# Mutating a minibinder against a GreA/GreB domain protein

The starting design is a 93-residue minibinder that lays its third and fourth helices against a GreA/GreB C-terminal domain-containing transcription elongation factor from Candidatus Falkowbacteria. All structures and binding effects here are computed predictions, not measurements.

Target: MNLIEEKEKLIEQLSAILDSKEKEAKKNSKIAQNMANEAEGAMISRYDTFKEEGQYLAGGLKKRHEEIKSQIMVFNKIKNTSLKVNEKVELFSIVNVEFNDGTIEQYFICLVLSGEKVNGKTIISLNTPLGKLLLGKKEGDEFVLKIQNKVREGEIVEIK

Starting binder: MSRSEPSSEELRRRIRSLKERFREIAPGSSPEFREEFLAIFEQAEEGGDLLPVIAAAMRVLVRGGPELSPEQRKAFFAMLRQQLEEEERREDF

Computed backbone of the complex, before any changes:
């Protein structure tokens, strides 16, 4: 499989993952809302904390569903971008990094699903701290990633 | 630091922790209620997704509420709320 075909397959897989996540988040949000409504009707006079807590939890699951829908909207805007072999870290680059502990990681650069693992690659969204740190870098460039109180040093060993 | 989707292994660990906390919150609950709730955790642990746990747990709490005292229900809602807030802090906004 050539590189462009590999990227096309990744994009198709990310689309499928987003659709699956949206369906599950929609279902969970509906269940939570139905339970919040049921708790309100059945238990208003005896156990008023159910109403408040149920509404809070249902709101959170609804927020998650809305977030996934937002990611789908973003992805739909970019998924038809012309693919190429990239020479710098940018949208749809595949980036191989080596950290100073000898760990090698492979990233696929996107705008959604940061952290998702697909075909041995970790999806890195450009709107995250790591994505912003890597954006525009080239092969051989070094970077410092600070996570909580831990520092990791890395080098970009390949971009394609 | 990337605000990323949690790994399945990380989610399984969190779900196991919720199971342990559930046992602390509802000692003496009926075997039927306990079995139903543990099944929710087991299914979610296998799937590696926390949000279905929250949705399913709400169903059990609403329909199985008489099985728990008001204090136990409050503690359990607090547990679920903490997990939801933890997810929101992990996500980009």
């Amino acid at each position: 499989m050539n590189l462009i075909e590999e990227k096309e397959k990744l994009i198709e897989q990310l689309s499928a993952i987003l659709d699956s996540k949206e369906k599950e988040a929609k279902k969970n949000s509906k269940i939570a809302q139905n339970m919040a409504n049921e708790a309100e009707g059945a238990m208003i006079s005896r156990y008023d904390t159910f109403k408040e807590e149920g509404q809070y939890l249902a709101g959170g699951l609804k927020k998650r569903h809305e977030e996934i829908k937002s990611q789908i909207m973003v992805f739909n805007k970019i998924k038809n971008t012309s693919l190429k072999v990239n020479e710098k870290v940018e949208l749809f680059s595949i980036v191989n990094v080596e950290f100073n502990d000898g760990t090698i990681e492979q990233y696929f650069i996107c705008l959604v699903l940061s952290g998702e693992k697909v075909n041995g690659k970790t999806i890195i969204s450009l709107n995250t701290p790591l994505g912003k740190l890597l954006l525009g870098k080239k092969e051989g460039d070094e970077f410092v990633l600070k996570i909580q109180n831990k520092v990791r040093e890395g080098e970009i060993v390949e971009i394609k | 630091m990337s605000r990323s989707e949690p790994s399945s292994e990380e989610l399984r660990r969190r779900i196991r922790s919720l199971k342990e906390r559930f046992r602390e919150i509802a000692p003496g609950s009926s075997p039927e209620f306990r079995e139903e709730f543990l099944a929710i955790f087991e299914q979610a642990e296998e799937g590696g997704d926390l949000l279905p746990v929250i949705a399913a747990a709400m169903r059990v709490l609403v329909r199985g509420g008489p099985e728990l005292s008001p204090e136990q229900r409050k503690a359990f809602f607090a547990m679920l709320r903490q997990q939801l807030e933890e997810e929101e802090r992990r996500e980009d906004f």

The binder's I54, M58, F77, L80 and L84 gather around target L57. Nearby, binder A55 meets target N28 and I31, while binder R59 and V62 rest on target M35. Salt bridges link binder E5 to target K21 and R64, binder R63 to target E38, and binder R81 to target E53.

Each variant mutates the current lead, the best binder so far, and is compared with it.

## P70D

Is predicted binding up, down or flat after P70D? Down. Binder P70, in helix 4, only grazes target Y47, and the variant has no reliable pose. So faint a contact hardly explains the loss. The starting design stays.

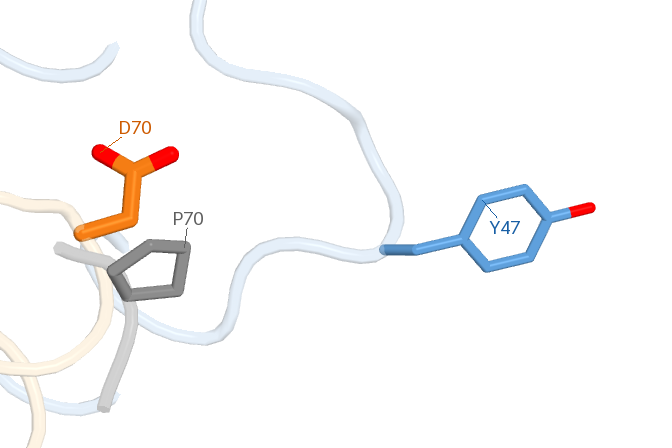
P70D beside target Y47, with the old side chain gray, the new one orange and target residues blue. Each close-up shows one of several predicted models, with close polar atoms joined by dashes; a bond that most other predictions lack is treated as absent in the text.

## A55E/L61F

Does A55E/L61F make a better binder? No, a far worse one is predicted, with no dependable placement. In helix 3, binder A55 fits against target N28 and I31, and binder L61 brushes target F50. Glutamate may crowd a snug site, but the larger phenylalanine could also be responsible.

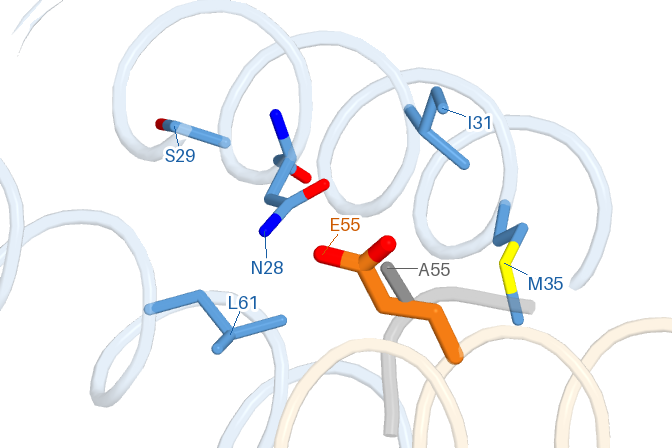
A55E among target N28, I31, M35 and L61.

## E85R

Is E85R a gain or a loss for predicted binding? Seemingly a loss. Binder E85, in helix 4, lies against target Y56 and hydrogen-bonds to it. The variant's pose is uncertain, but arginine cannot accept a hydrogen bond from tyrosine as a carboxylate can, which may explain the drop.

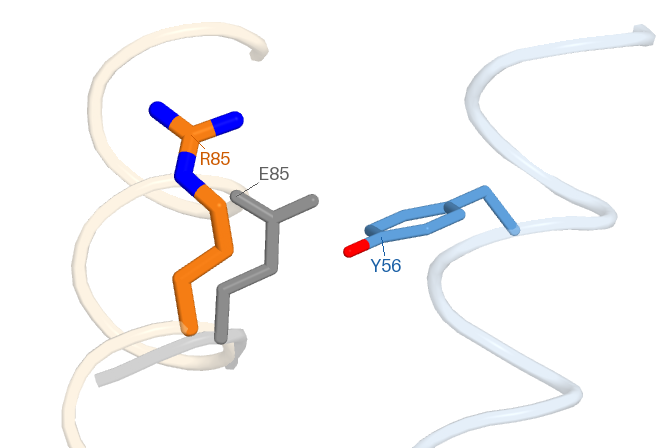
E85R beside target Y56.

## L80Q

Does L80Q weaken predicted binding? Yes, severely, and no trustworthy pose emerges. Binder L80, in helix 4, presses against target L57. Glutamine is similar in size but polar, and its amide probably finds no hydrogen-bond partner in this oily cluster.

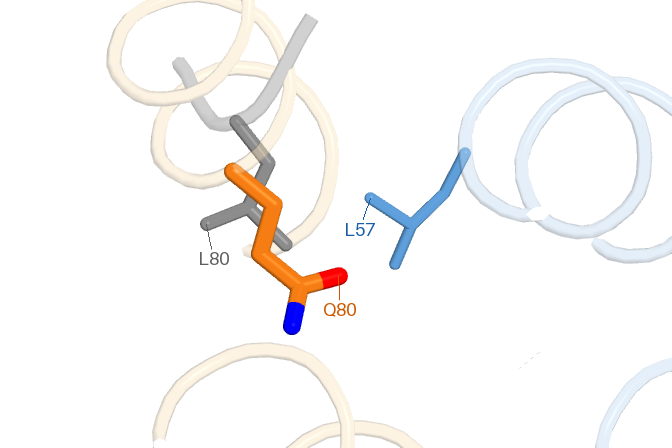
L80Q beside target L57.

## R59Y/R63E

Up, down or flat: modelled binding after R59Y/R63E? Far down, with no settled pose. In helix 3, binder R59 lies on target M35, and binder R63 pairs with target E38. Reversing that charge plausibly turns attraction into repulsion, although the tyrosine's share is unknown.

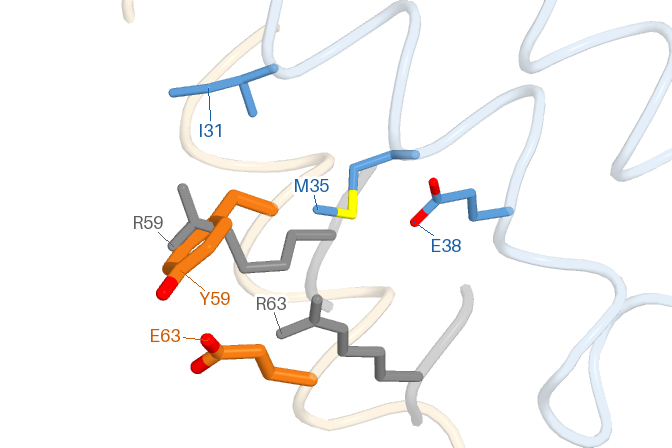
R59Y/R63E near target I31, M35 and E38.

## A55I/G65D

Does A55I/G65D improve the binder? No, it is predicted to be much worse and cannot be placed reliably. Branched isoleucine may be too bulky where binder A55 meets target N28 and I31. Aspartate also adds charge where binder G65, in helix 3, skims target F50. Either could be the cause.

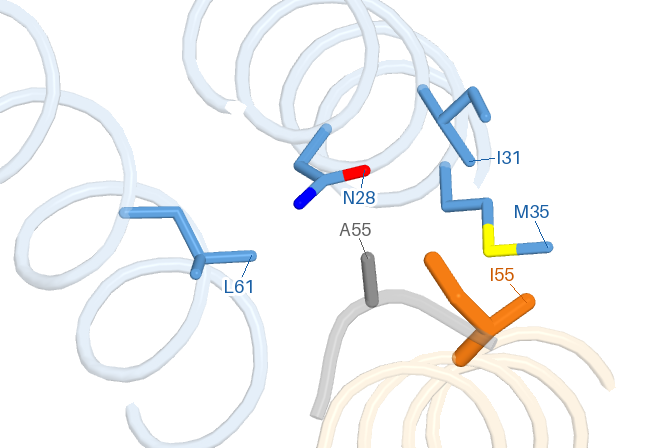
A55I among target N28, I31, M35 and L61.

## E91H

Would you call E91H a gain or a loss? A large predicted gain. Binder E91, late in helix 4, has no lasting target contact, whereas histidine rests against target R64, perhaps because its ring suits arginine's flat guanidinium group.

The pose also moves. Binder L51 reaches target L61 as binder I54 leaves it, and binder F93 gains target K63 and R64. The benefit may come from this wider rearrangement. This variant becomes the current lead.

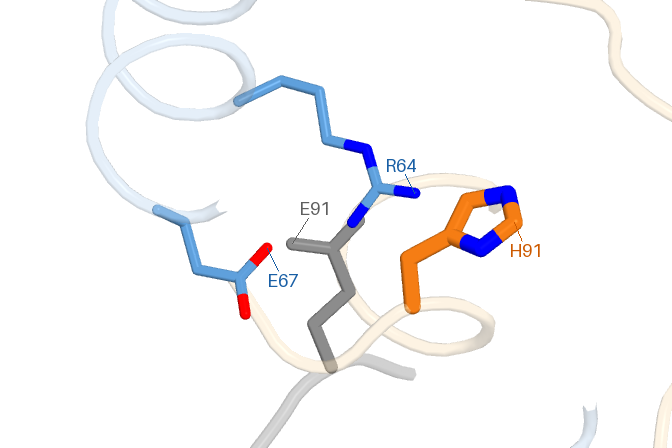
E91H near target R64 and E67.

## L51Y/F93I

Does L51Y/F93I weaken binding? No, it is predicted to strengthen it. Tyrosine in helix 3 keeps the leucine's contacts with target L61 and R64, offering them a broader surface. At the binder's tail, isoleucine retains target E67 but gives up the phenylalanine's contacts with target K63 and R64.

The pose shifts, and binder D49 forms a salt bridge with target R64. Neither mutation can be credited alone, and both pass into the current lead.

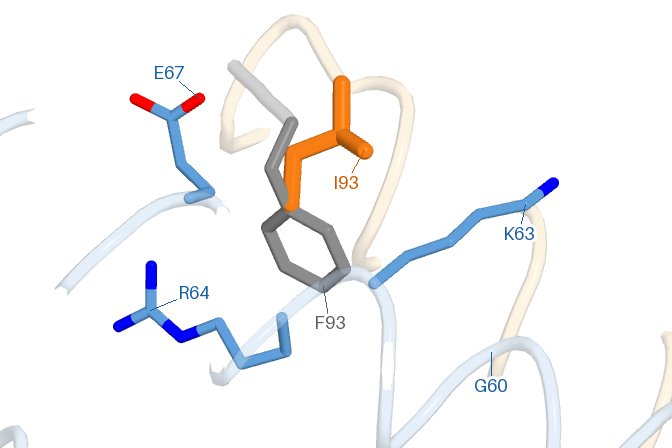
F93I near target G60, K63, R64 and E67.

## A55D/M58D/P66R

Is computed binding up, down or flat after A55D/M58D/P66R? Sharply down, without a credible pose. In helix 3, binder A55 meets target N28 and I31, binder M58 nestles among target A32, M35, G54 and L57, and binder P66 has no regular partner. Burying two carboxylates in this mostly nonpolar patch is a likely cause, though the arginine may contribute.

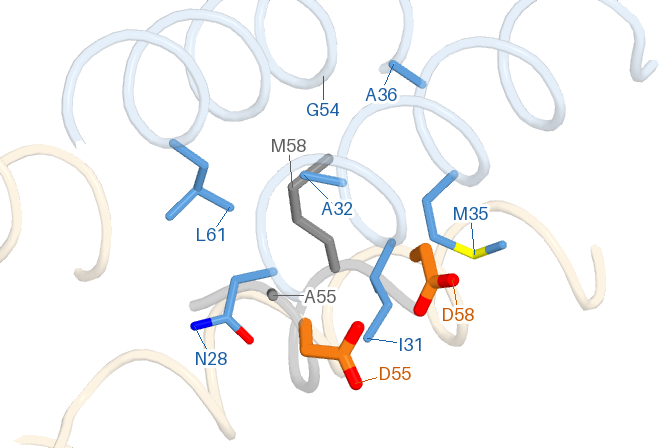
A55D and M58D, laid onto the earlier design's pose, among target N28, I31, A32, M35, G54 and L61.

## P52Q/D92P

Does P52Q/D92P make a better binder? No, it is predicted to be about the same. Binder P52, in helix 3, grazes target E24 and N28; glutamine grazes only the latter. In the tail, proline reaches target T128, where binder D92 had no stable contact.

As the pose shifts, binder D49 and H91 both lose target R64, so gains and losses may cancel. The current lead stays.

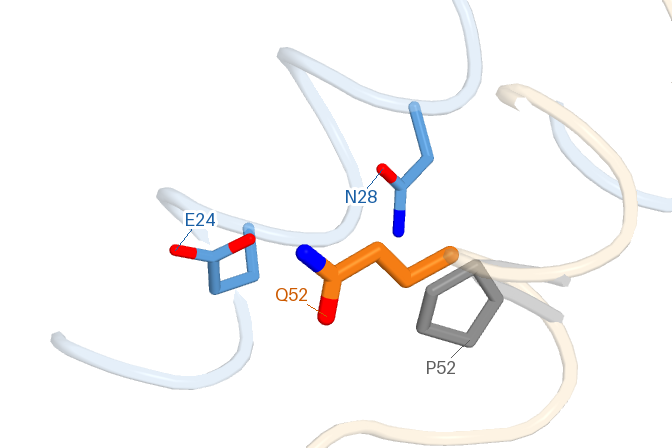
P52Q beside target E24 and N28.

## M58F

Is M58F a gain or a loss for predicted binding? Seemingly a wash. Phenylalanine keeps the methionine's contacts with target A32, M35, G54 and L57 and adds target A36. The pocket apparently accepts either hydrophobic side chain, and the mutation is not kept.

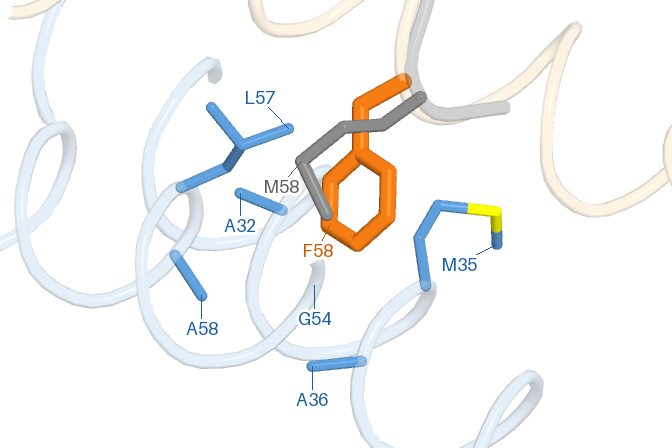
M58F among target A32, M35, A36, G54 and L57.

## E85D

Does E85D weaken binding? No, predicted binding looks unaffected. The shorter aspartate still hydrogen-bonds to target Y56. Together with E85R, this suggests that the carboxylate matters more than its reach. The current lead keeps glutamate.

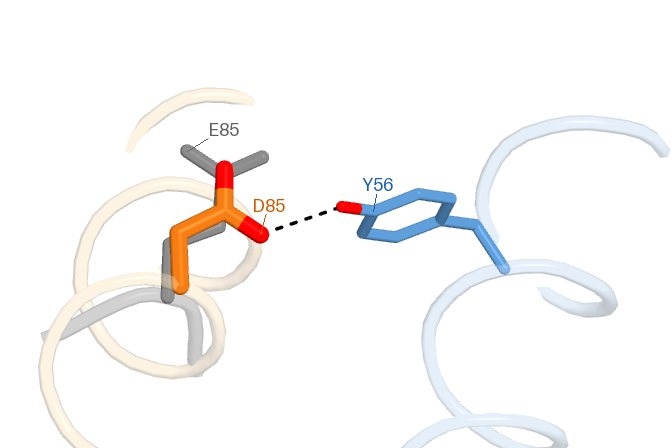
E85D beside target Y56.

## P52Q/M58F/P70D

Up, down or flat: predicted binding after P52Q/M58F/P70D? Essentially flat. Binder Q52 skims target E24 and N28 as proline does, binder F58 again adds target A36, and binder D49 loses its salt bridge to target R64.

Neither proline nor aspartate at binder position 70 holds a target contact here, so the earlier cost of P70D may depend on the surrounding design. None of these mutations is kept.

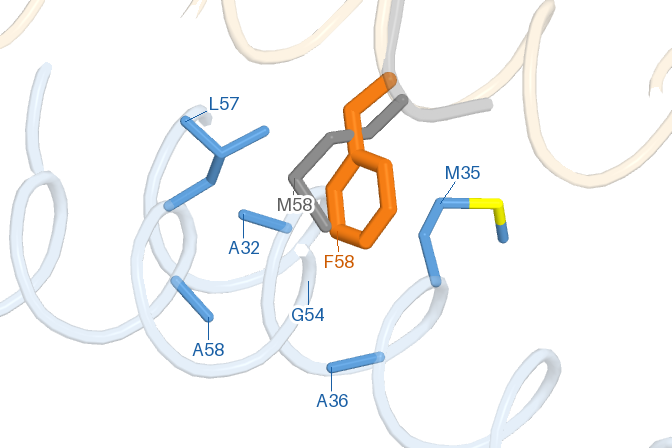
M58F surrounded by target A32, M35, A36, G54 and L57.

## G47F/Y51A/R63Q

Does G47F/Y51A/R63Q improve the binder? No, a far worse one is predicted, with no reliable pose. Alanine removes the ring that binder Y51 sets against target L61 and R64, and neutral glutamine cannot form binder R63's salt bridge with target E38. Binder G47 has no consistent target contact, but replacing a loop glycine may strain the backbone. Any of these could contribute.

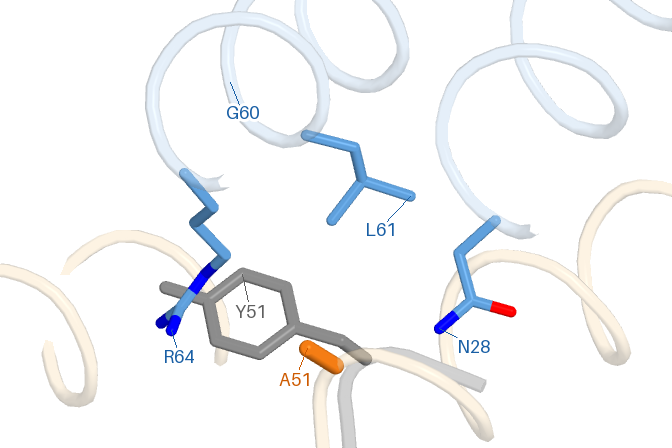
Y51A near target N28, G60, L61 and R64.

## P52Q/P66K/F76L

Would you judge P52Q/P66K/F76L a gain or a loss? A predicted gain. Binder Q52 still only brushes target E24 and N28. Binder positions 66, in helix 3, and 76, in helix 4, have no persistent target contact before or after.

The pose shifts, settling binder E85 against target Y56 while binder D49 and H91 lose target R64. These contacts do not clearly explain the gain; the mutations may instead adjust the binder's own helices. All three enter the current lead.

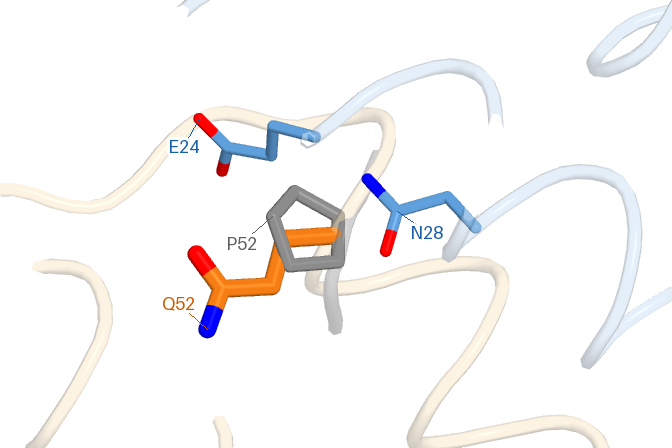
P52Q near target E24 and N28.

## What this target wants

The best design overall carries L51Y/P52Q/P66K/F76L/E91H/F93I. It has a confidently modelled interface and is predicted to bind far better than the start.

Final binder: MSRSEPSSEELRRRIRSLKERFREIAPGSSPEFREEFLAIFEQAEEGGDLYQVIAAAMRVLVRGGKELSPEQRKALFAMLRQQLEEEERRHDI

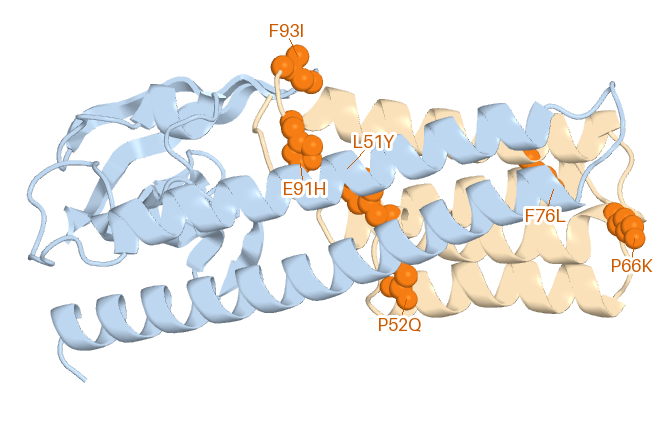
The whole final complex, with the target pale blue, the binder pale orange and side chains that differ from the start as orange spheres.

The predictions favor a hydrophobic center, with binder I54, M58, F77, L80 and L84 around target L57 and binder V62 on target M35. Binder position 58 accepts methionine or phenylalanine, while position 80 prefers leucine to glutamine. Alanine is the safest choice at binder position 55, although its replacements are all tested alongside other mutations.

Around that center, the predictions favor a large side chain at binder position 51 against target L61 and R64, arginine at 63 facing target E38, and a carboxylate at 85 for target Y56. In the final model, binder E5 and R73 also form salt bridges with target R64 and D48, respectively. Histidine at binder position 91 brings a large predicted gain, although its contact with the target does not last.

The changes to avoid are polar or charged groups in the center, extra bulk at binder position 55, and loss of the charges facing target E38 and Y56.